# Reading the interface between a nanobody and a fatty acid metabolism regulator

The starting design is a 118-residue nanobody (VHH) that sits against helices and a loop of its target, a bacterial fatty acid metabolism regulator protein.

Target sequence: MARPKSEEKRNTLLSVATKVFARNGLTASTSSITTEAGMAAGTLFIYFKGKDELLNALYVEIKKDLAEAMLRDYRDNSSAEEAMKHVWNNYIDWGIQNPDSLAVLHKLKVWEGLKPEIPEETAKRLCQLQTLTETAIAGGALKDIPYEFMLALFSAQTETVMQFIKQDPDKAELYKERGFELFWTGVNKTDRQHTN

Starting design: QVQLQESGGGLVQAGGSLRLSCAASGTTISIYAMGWYRQAPGKERELVAGITPEGLKLYADSVKSRFTISRDNAKNTVYLQMNSLKPEDTAVYYCAALEPGRSKYDYWGQGTQVTVSS

The predicted pose of the binder on its target:
Amino acid sequence: MARPKSEEKRNTLLSVATKVFARNGLTASTSSITTEAGMAAGTLFIYFKGKDELLNALYVEIKKDLAEAMLRDYRDNSSAEEAMKHVWNNYIDWGIQNPDSLAVLHKLKVWEGLKPEIPEETAKRLCQLQTLTETAIAGGALKDIPYEFMLALFSAQTETVMQFIKQDPDKAELYKERGFELFWTGVNKTDRQHTN
Amino acid sequence: QVQLQESGGGLVQAGGSLRLSCAASGTTISIYAMGWYRQAPGKERELVAGITPEGLKLYADSVKSRFTISRDNAKNTVYLQMNSLKPEDTAVYYCAALEPGRSKYDYWGQGTQVTVSS
Repeated sequence: MARPKSEEKRNTLLSVATKVFARNGLTASTSSITTEAGMAAGTLFIYFKGKDELLNALYVEIKKDLAEAMLRDYRDNSSAEEAMKHVWNNYIDWGIQNPDSLAVLHKLKVWEGLKPEIPEETAKRLCQLQTLTETAIAGGALKDIPYEFMLALFSAQTETVMQFIKQDPDKAELYKERGFELFWTGVNKTDRQHTN
Repeated sequence: QVQLQESGGGLVQAGGSLRLSCAASGTTISIYAMGWYRQAPGKERELVAGITPEGLKLYADSVKSRFTISRDNAKNTVYLQMNSLKPEDTAVYYCAALEPGRSKYDYWGQGTQVTVSS
């Protein structure tokens, strides 16, 4: 459906807010956002009841964008390793292309006011990745590690790879490949015969 | 209460094909990730194939390109097409349903025997 003109202004505010919060932290004022967006000072409150609502809406938009990126071009004939490598590469590419979104996402995750109301479509997209991971764990392809802990390890290691790529872009494929090899060795469930 | 019923198992010669079906009752499976598992005597149960509610698929390396999982949500049924069967595919095959947000399968079928003769 065609997007209303008011939706375009809302998206502009979210985009500018991403830049402002990445640069100045979550304490940045709403007036600095409207000023940078080229809008009147009260315009933000047409779309958001206050800063907390803005921050929660921003979290939802970043998560939606990330969810669409991580599974883009997923191949149906994948093993658990191939699926994880696909997600690994896509997340790294997204983080390199969206450094402000990544920085803001990290600030929001530890913010005490985070109470997102995630739309059903977005929740389904976010759940696909978790469901795929849980299927792999339950199926014995991955070590029995709590999902949230595995996600934290994945995030830390991919973001380390992103940092190295930013400093040395010519070696991007090397860092992605070697980083994945180390991660996968740590989380995959190696078949072992055991004796009781 | 959710019930899963497998069918389509049997005896088949190596190189042959079978198609397993898993009919669900008591709930719609549209929101569940579904899986086919197998267990040979003396071995641990292992994932053969999984499919998410949106149709993303995973396979064990040993069956990749030979087996195909699919779902028909209108019929509340999941399938496993098994081609180029080998004696090591001999096992009891189970259908399972994974509730969203869980990492442990909540519902299991009774199993159907697949025997591949050399």

Residues are numbered sequentially along each chain, not by an antibody scheme, and belong to the nanobody unless marked as the target's. Nothing here is measured in a lab: the structures are computed, and each effect is judged from how a model rates the interface.

CDR2 supplies most of the contact. T52, E54, L56 and L58 cover target L71, Y74, Q128, T131, L132 and T135, while the backbones of K57 and Y59 hydrogen-bond to target Y74 and S78. In the framework, Y37 and L47 lie against the target's A138–G139 patch, and K64 forms a salt bridge with target E82. In CDR3, L98 meets target E134 and Y105 meets target A138.

Each candidate is made from, and compared with, the best design so far, called the parent.

## R102→F

Q: What happens when an aromatic ring takes the place of this CDR3 arginine?

A: The replacement is predicted to be very harmful. R102 only grazes target E134, yet with phenylalanine the nanobody cannot be placed reliably. A positive charge near that glutamate may matter, but so light a contact hardly explains the size of the loss.

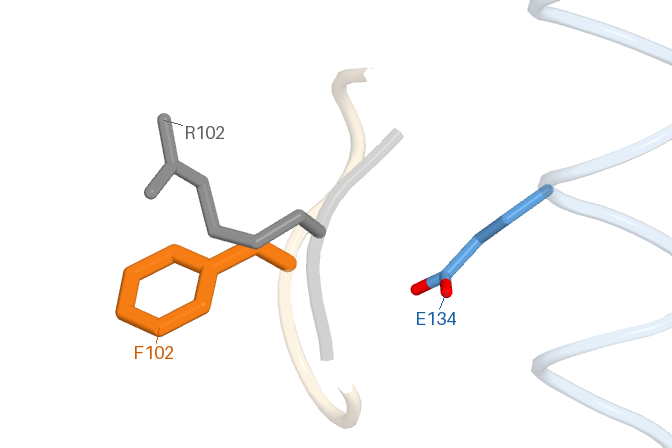
R102→F overlaid on the parent's pose near target E134, with the old side chain gray, the new one orange and the target blue. In every panel, a dashed line is a polar contact in that particular model; a bond that most other predictions lack is treated as absent in the text.

## A33→S / T52→K / L56→F

Q: How does a serine in CDR1 fare alongside two larger side chains in CDR2?

A: This candidate is predicted to be strongly harmful, and its pose is uncertain. In the parent, A33 brushes target T131 and T135, T52 rests on target T131 and L132, and L56 lies against target L71, Y74 and Q128. A long, charged lysine may fit poorly in the threonine's place, though no replacement is tested alone.

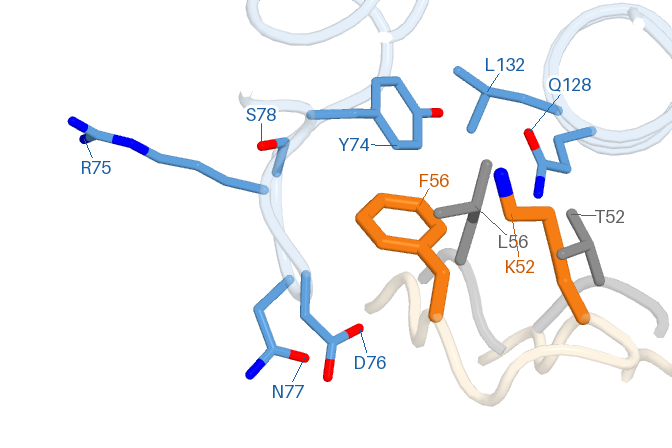
L56→F and T52→K near target Y74, D76, Q128 and L132.

## A33→N / L58→I / G101→L

Q: What follows from one replacement in each CDR?

A: Together they are predicted to be very harmful, leaving no dependable pose. The parent's L58 contacts target L132 and T135, while A33 skims target T131 and T135, and G101 skims target E134. Enlarging the two small residues could crowd the interface, and isoleucine branches closer to the backbone than leucine does. Any of these could be responsible.

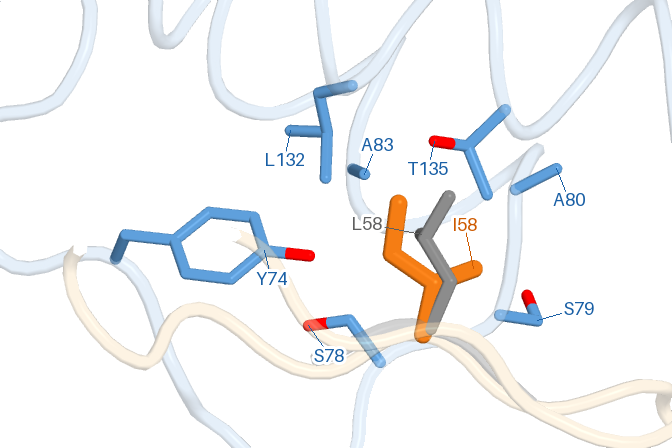
L58→I overlaid on the parent's pose, among target Y74, A80, L132 and T135.

## Y59→W

Q: What does a larger aromatic ring do at the end of CDR2?

A: Tryptophan is predicted to be harmful. Y59 leans on target N77 and shares a backbone hydrogen bond with target S78, whereas the candidate has no clear placement. The double ring may be too bulky to let the two backbones pair.

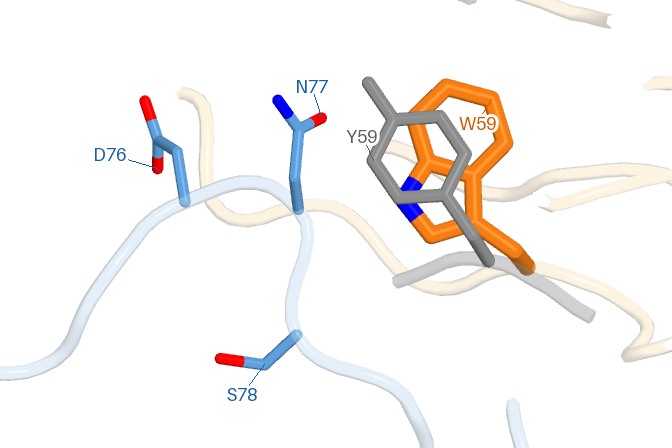
Y59→W beside target D76, N77 and S78.

## G50→T / L58→N / G101→R

Q: Two glycines gain side chains and a CDR2 leucine turns polar. What is the result?

A: The set is predicted to be severely harmful, and no trustworthy pose emerges. G50 and G101 lightly touch target T135 and E134, respectively, and may have little room to grow. Asparagine also seems a poor substitute for leucine against target L132 and T135, but these effects cannot be separated here.

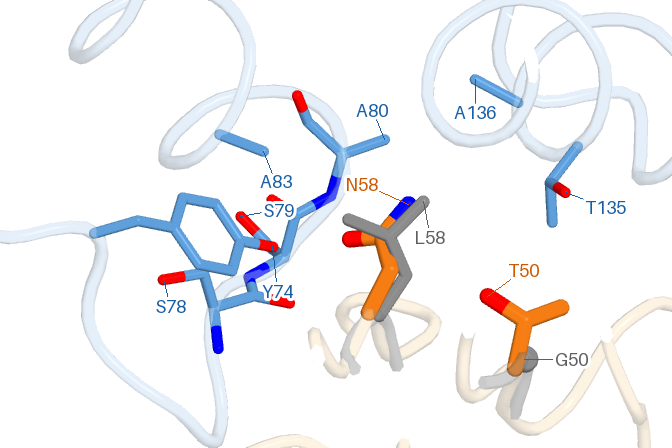
L58→N and G50→T near target S78, A80, T135 and A136.

## P53→E

Q: How does the design respond when a CDR2 proline becomes glutamate?

A: Glutamate is predicted to be helpful, and this candidate becomes the parent. P53 scarcely reaches target T131, while E53 hydrogen-bonds to it. Elsewhere, L58 shifts from target L132 toward target A80, and D61 gains a hydrogen bond to target S79. The benefit may come from giving the threonine a polar partner, from this wider resettling, or from both.

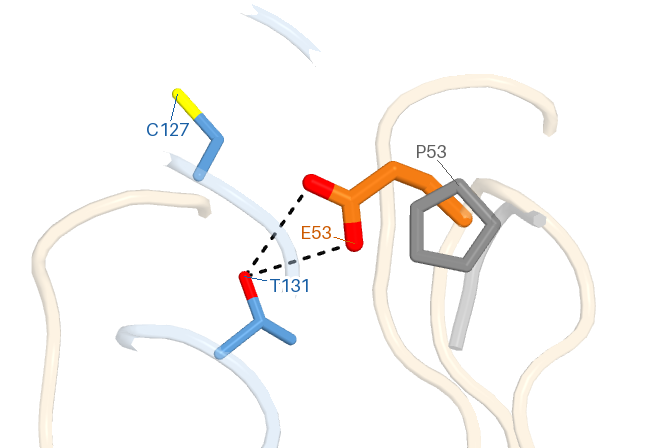
P53→E beside target C127 and T131.

## G55→S / L58→R / Y59→I

Q: What comes of putting serine, arginine and isoleucine into CDR2?

A: The combination is predicted to be very harmful, with no reliable placement. In the parent, G55 grazes target D76, L58 nestles among target S79, A80 and A136, and Y59 lies along target N77 and S78. Arginine would bring a charge among small, uncharged residues, which makes it a plausible but unproven cause.

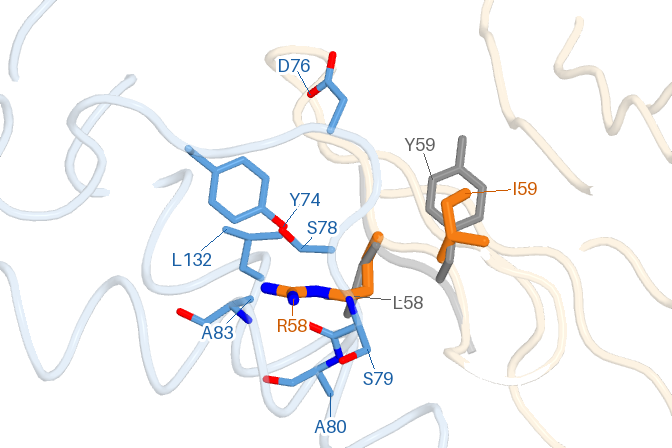
L58→R and Y59→I overlaid on the parent's pose, near target D76, S78, A80 and L132.

## L58→W

Q: What if this CDR2 position stays hydrophobic but grows?

A: The larger residue is predicted to be strongly harmful. Where leucine meets target S79, A80 and A136, tryptophan reaches target A80, L132, T135, A136 and A141 and hydrogen-bonds to target T135. However, E53 loses its bond to target T131. The ring may push the rest of CDR2 out of position, so touching more of the target need not improve a design.

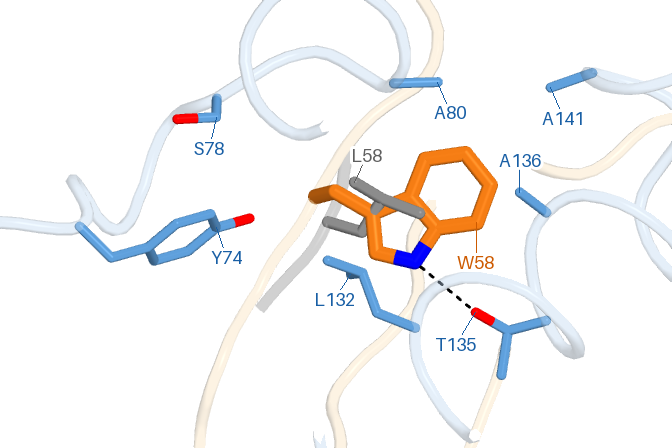
L58→W among target A80, L132, T135, A136 and A141.

## E54→L / L56→F / P100→S

Q: CDR2 trades a charge for leucine and gains a ring, while CDR3 loses a proline. How does this compare with the parent?

A: These replacements are predicted to be helpful, and all three pass into the new parent. E54 lay against target Q128. L54 keeps that contact, adds a backbone hydrogen bond to it and reaches target K124. F56 has the same partners as the leucine before it, target L71, Y74, Q128 and L132, and S100 brushes target C127 where proline had no steady contact. E53 also gains a hydrogen bond to target Q128, and L58 a contact with target T135.

Leucine may suit the nonpolar stems of lysine and glutamine, and phenylalanine may fill its largely hydrophobic site better, but the credit belongs to the group.

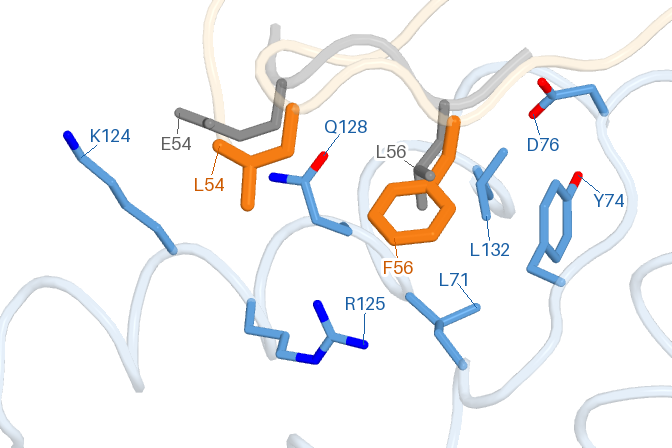
L56→F and E54→L near target L71, Y74, K124, Q128 and L132.

## L58→N

Q: On its own, what does a polar side chain of about leucine's size do here?

A: Asparagine is predicted to be very harmful, and the pose becomes uncertain. L58 sits among target S79, A80, T135 and A136. An amide there would probably shed water without finding good hydrogen-bond partners. Taken with the tryptophan result, this suggests that the site selects for both nonpolar character and size.

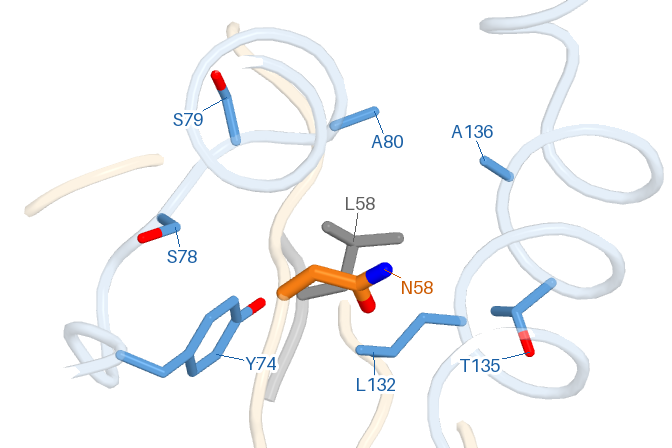
L58→N among target S79, A80, T135 and A136.

## K57→I / L58→K / Y59→N

Q: What is the effect of replacing three consecutive CDR2 residues?

A: It is predicted to be severely harmful, and the model finds no convincing pose. The candidate removes the lysine that forms a salt bridge with target D76 and the ring that rests on target N77. It also puts a charge where L58 meets target A80 and A136. Any of these could unsettle the backbone bonds to target Y74 and S78.

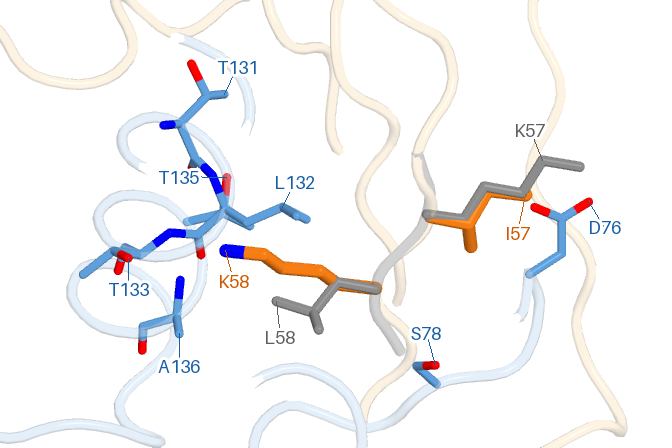
L58→K and K57→I overlaid on the parent's pose, near target D76, S78, L132 and T135.

## E53→P / L54→W / Y105→F

Q: Proline returns to CDR2 beside a tryptophan, and CDR3 loses a hydroxyl. How does the candidate fare?

A: This trio is predicted to be very harmful. P53 only skims target T131, and the hydrogen bonds from positions 52, 53 and 54 to target Q128 all disappear. W54 lies on target C127, Q128 and T131, leaving target K124, and L58 loses target T135. F105 keeps the contact with target A138. The disruption around target Q128 is a likely cause, though it cannot be assigned to one replacement.

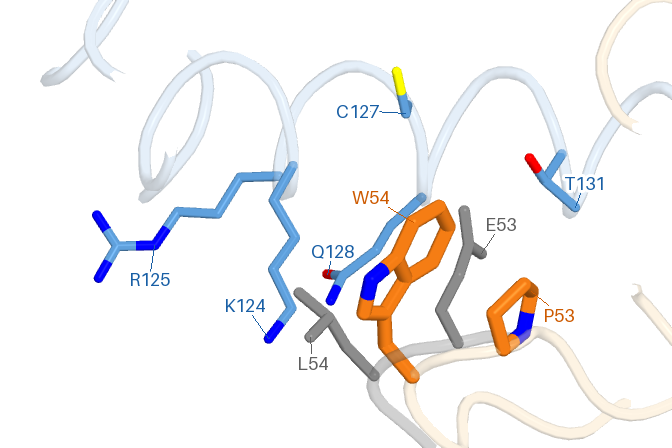
L54→W and E53→P near target K124, C127, Q128 and T131.

## E53→P / F56→L / K57→R

Q: What happens when two CDR2 positions revert and a lysine becomes arginine?

A: The result is predicted to be strongly harmful. R57 preserves the backbone bond to target Y74 and the salt bridge with target D76. L56, however, falls short of target L132, which the ring reached. Positions 53 and 54 both lose their hydrogen bonds to target Q128, although L54 gains contact with target R125. Looser packing and fewer polar links may act together.

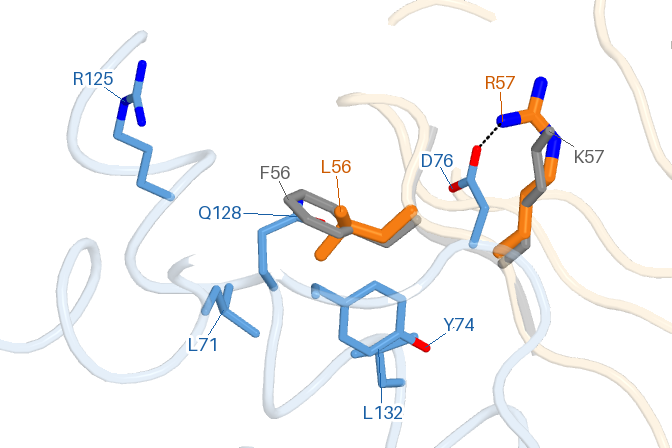
F56→L and K57→R near target L71, Y74, D76, Q128 and L132.

## E53→P / L54→F / Y105→F

Q: How does proline at 53 do with phenylalanine at both 54 and 105?

A: These changes are predicted to be very harmful. P53 rests on target T131, F54 still covers target K124 and Q128, and F105 stays on target A138. Yet positions 52, 53 and 54 again lose their hydrogen bonds to target Q128. An aromatic ring at 54 may hold the loop away from its bonding position, though that replacement is not isolated.

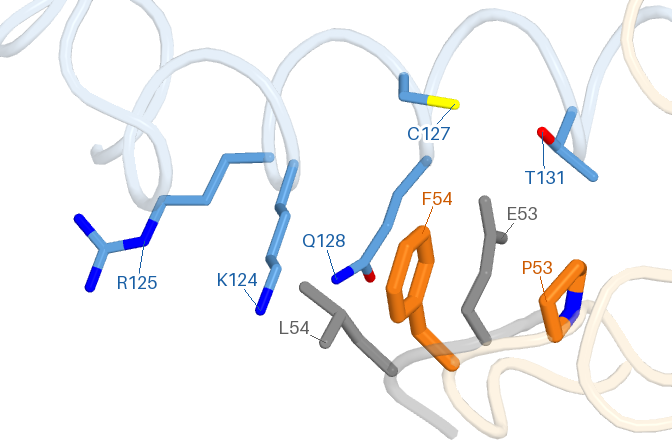
L54→F and E53→P near target K124, Q128 and T131.

## E53→P

Q: What does the return to proline do by itself?

A: Alone, it is predicted to be harmless, with about the same result as the parent, which keeps E53. Proline gives up the hydrogen bond to target Q128 and only grazes target K124, Q128 and T131. Perhaps in compensation, L47 gains a backbone bond with target G139 and L54 reaches target R125. The three preceding losses therefore probably stem from the other replacements, alone or in combination with proline.

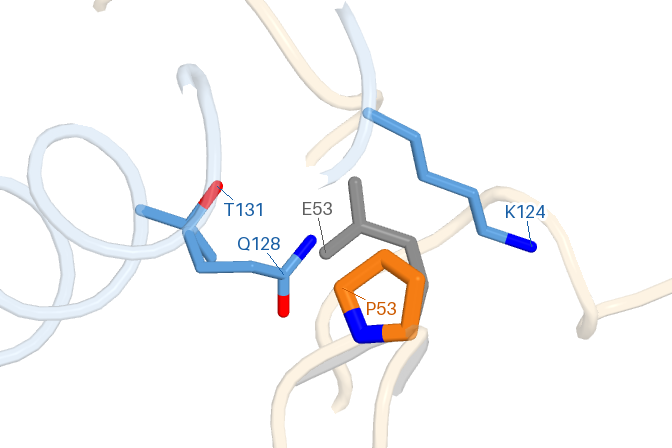
E53→P beside target K124, Q128 and T131.

## Y59→F / K104→S / Y105→P

Q: CDR2 loses a hydroxyl while CDR3 takes a serine and a proline. What follows?

A: The candidate is predicted to be helpful, and all three replacements are kept. F59 retains the contact with target N77 and the backbone bond to target S78, so the hydroxyl appears dispensable. S104 brushes target A138, whereas lysine had no steady partner. P105 takes over the tyrosine's contact with that alanine, and Y37 now rests on it too. Smaller CDR3 side chains may let the target helix settle closer, but no single replacement can be credited.

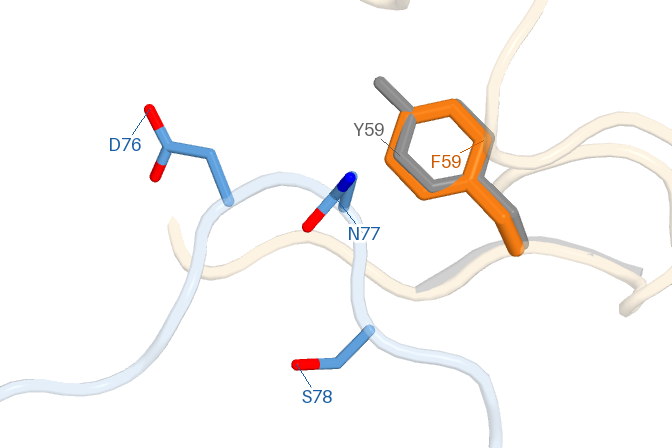
Y59→F beside target D76, N77 and S78.

## P53→E / E54→L / L56→F / Y59→F / P100→S / K104→S / Y105→P

This last candidate is the best overall. It is predicted to be far better than the starting design, and its interface is modelled with confidence.

Final design: QVQLQESGGGLVQAGGSLRLSCAASGTTISIYAMGWYRQAPGKERELVAGITELGFKLFADSVKSRFTISRDNAKNTVYLQMNSLKPEDTAVYYCAALESGRSSPDYWGQGTQVTVSS

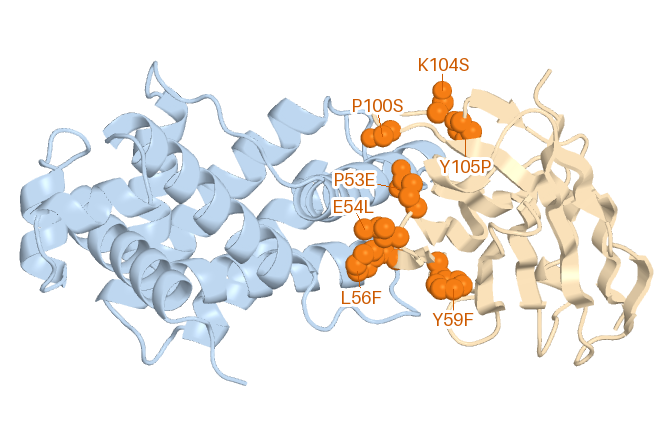
The whole final complex, with the target pale blue, the nanobody pale orange and the side chains that differ from the start as orange spheres.

## What this target wants from a binder

The predictions favor an interface carried by CDR2. The clearest preference is for leucine at 58, against target A80, T135 and A136. Leucine at 54 and phenylalanine at 56 are favored too, though that evidence comes from grouped replacements. Around this nonpolar core, T52, E53 and the backbone of L54 hydrogen-bond to target Q128, although proline is tolerated at 53 once L54, F56 and S100 are present. The backbones at 57 and 59 hold the target loop, with a single aromatic ring preferred at 59.

At the edges, the favored design keeps D61 on target S79, K64 paired with target E82, and L98 and G101 on target E134. Y37, L47 and P105 cover the target's A138–G139 patch.

The predictions disfavor asparagine or tryptophan at 58, tryptophan at 59 and phenylalanine at 102. Less certainly, they also argue against a positive charge at 52 or 58, an aromatic ring at 54, and larger residues at 33, 50 and 101.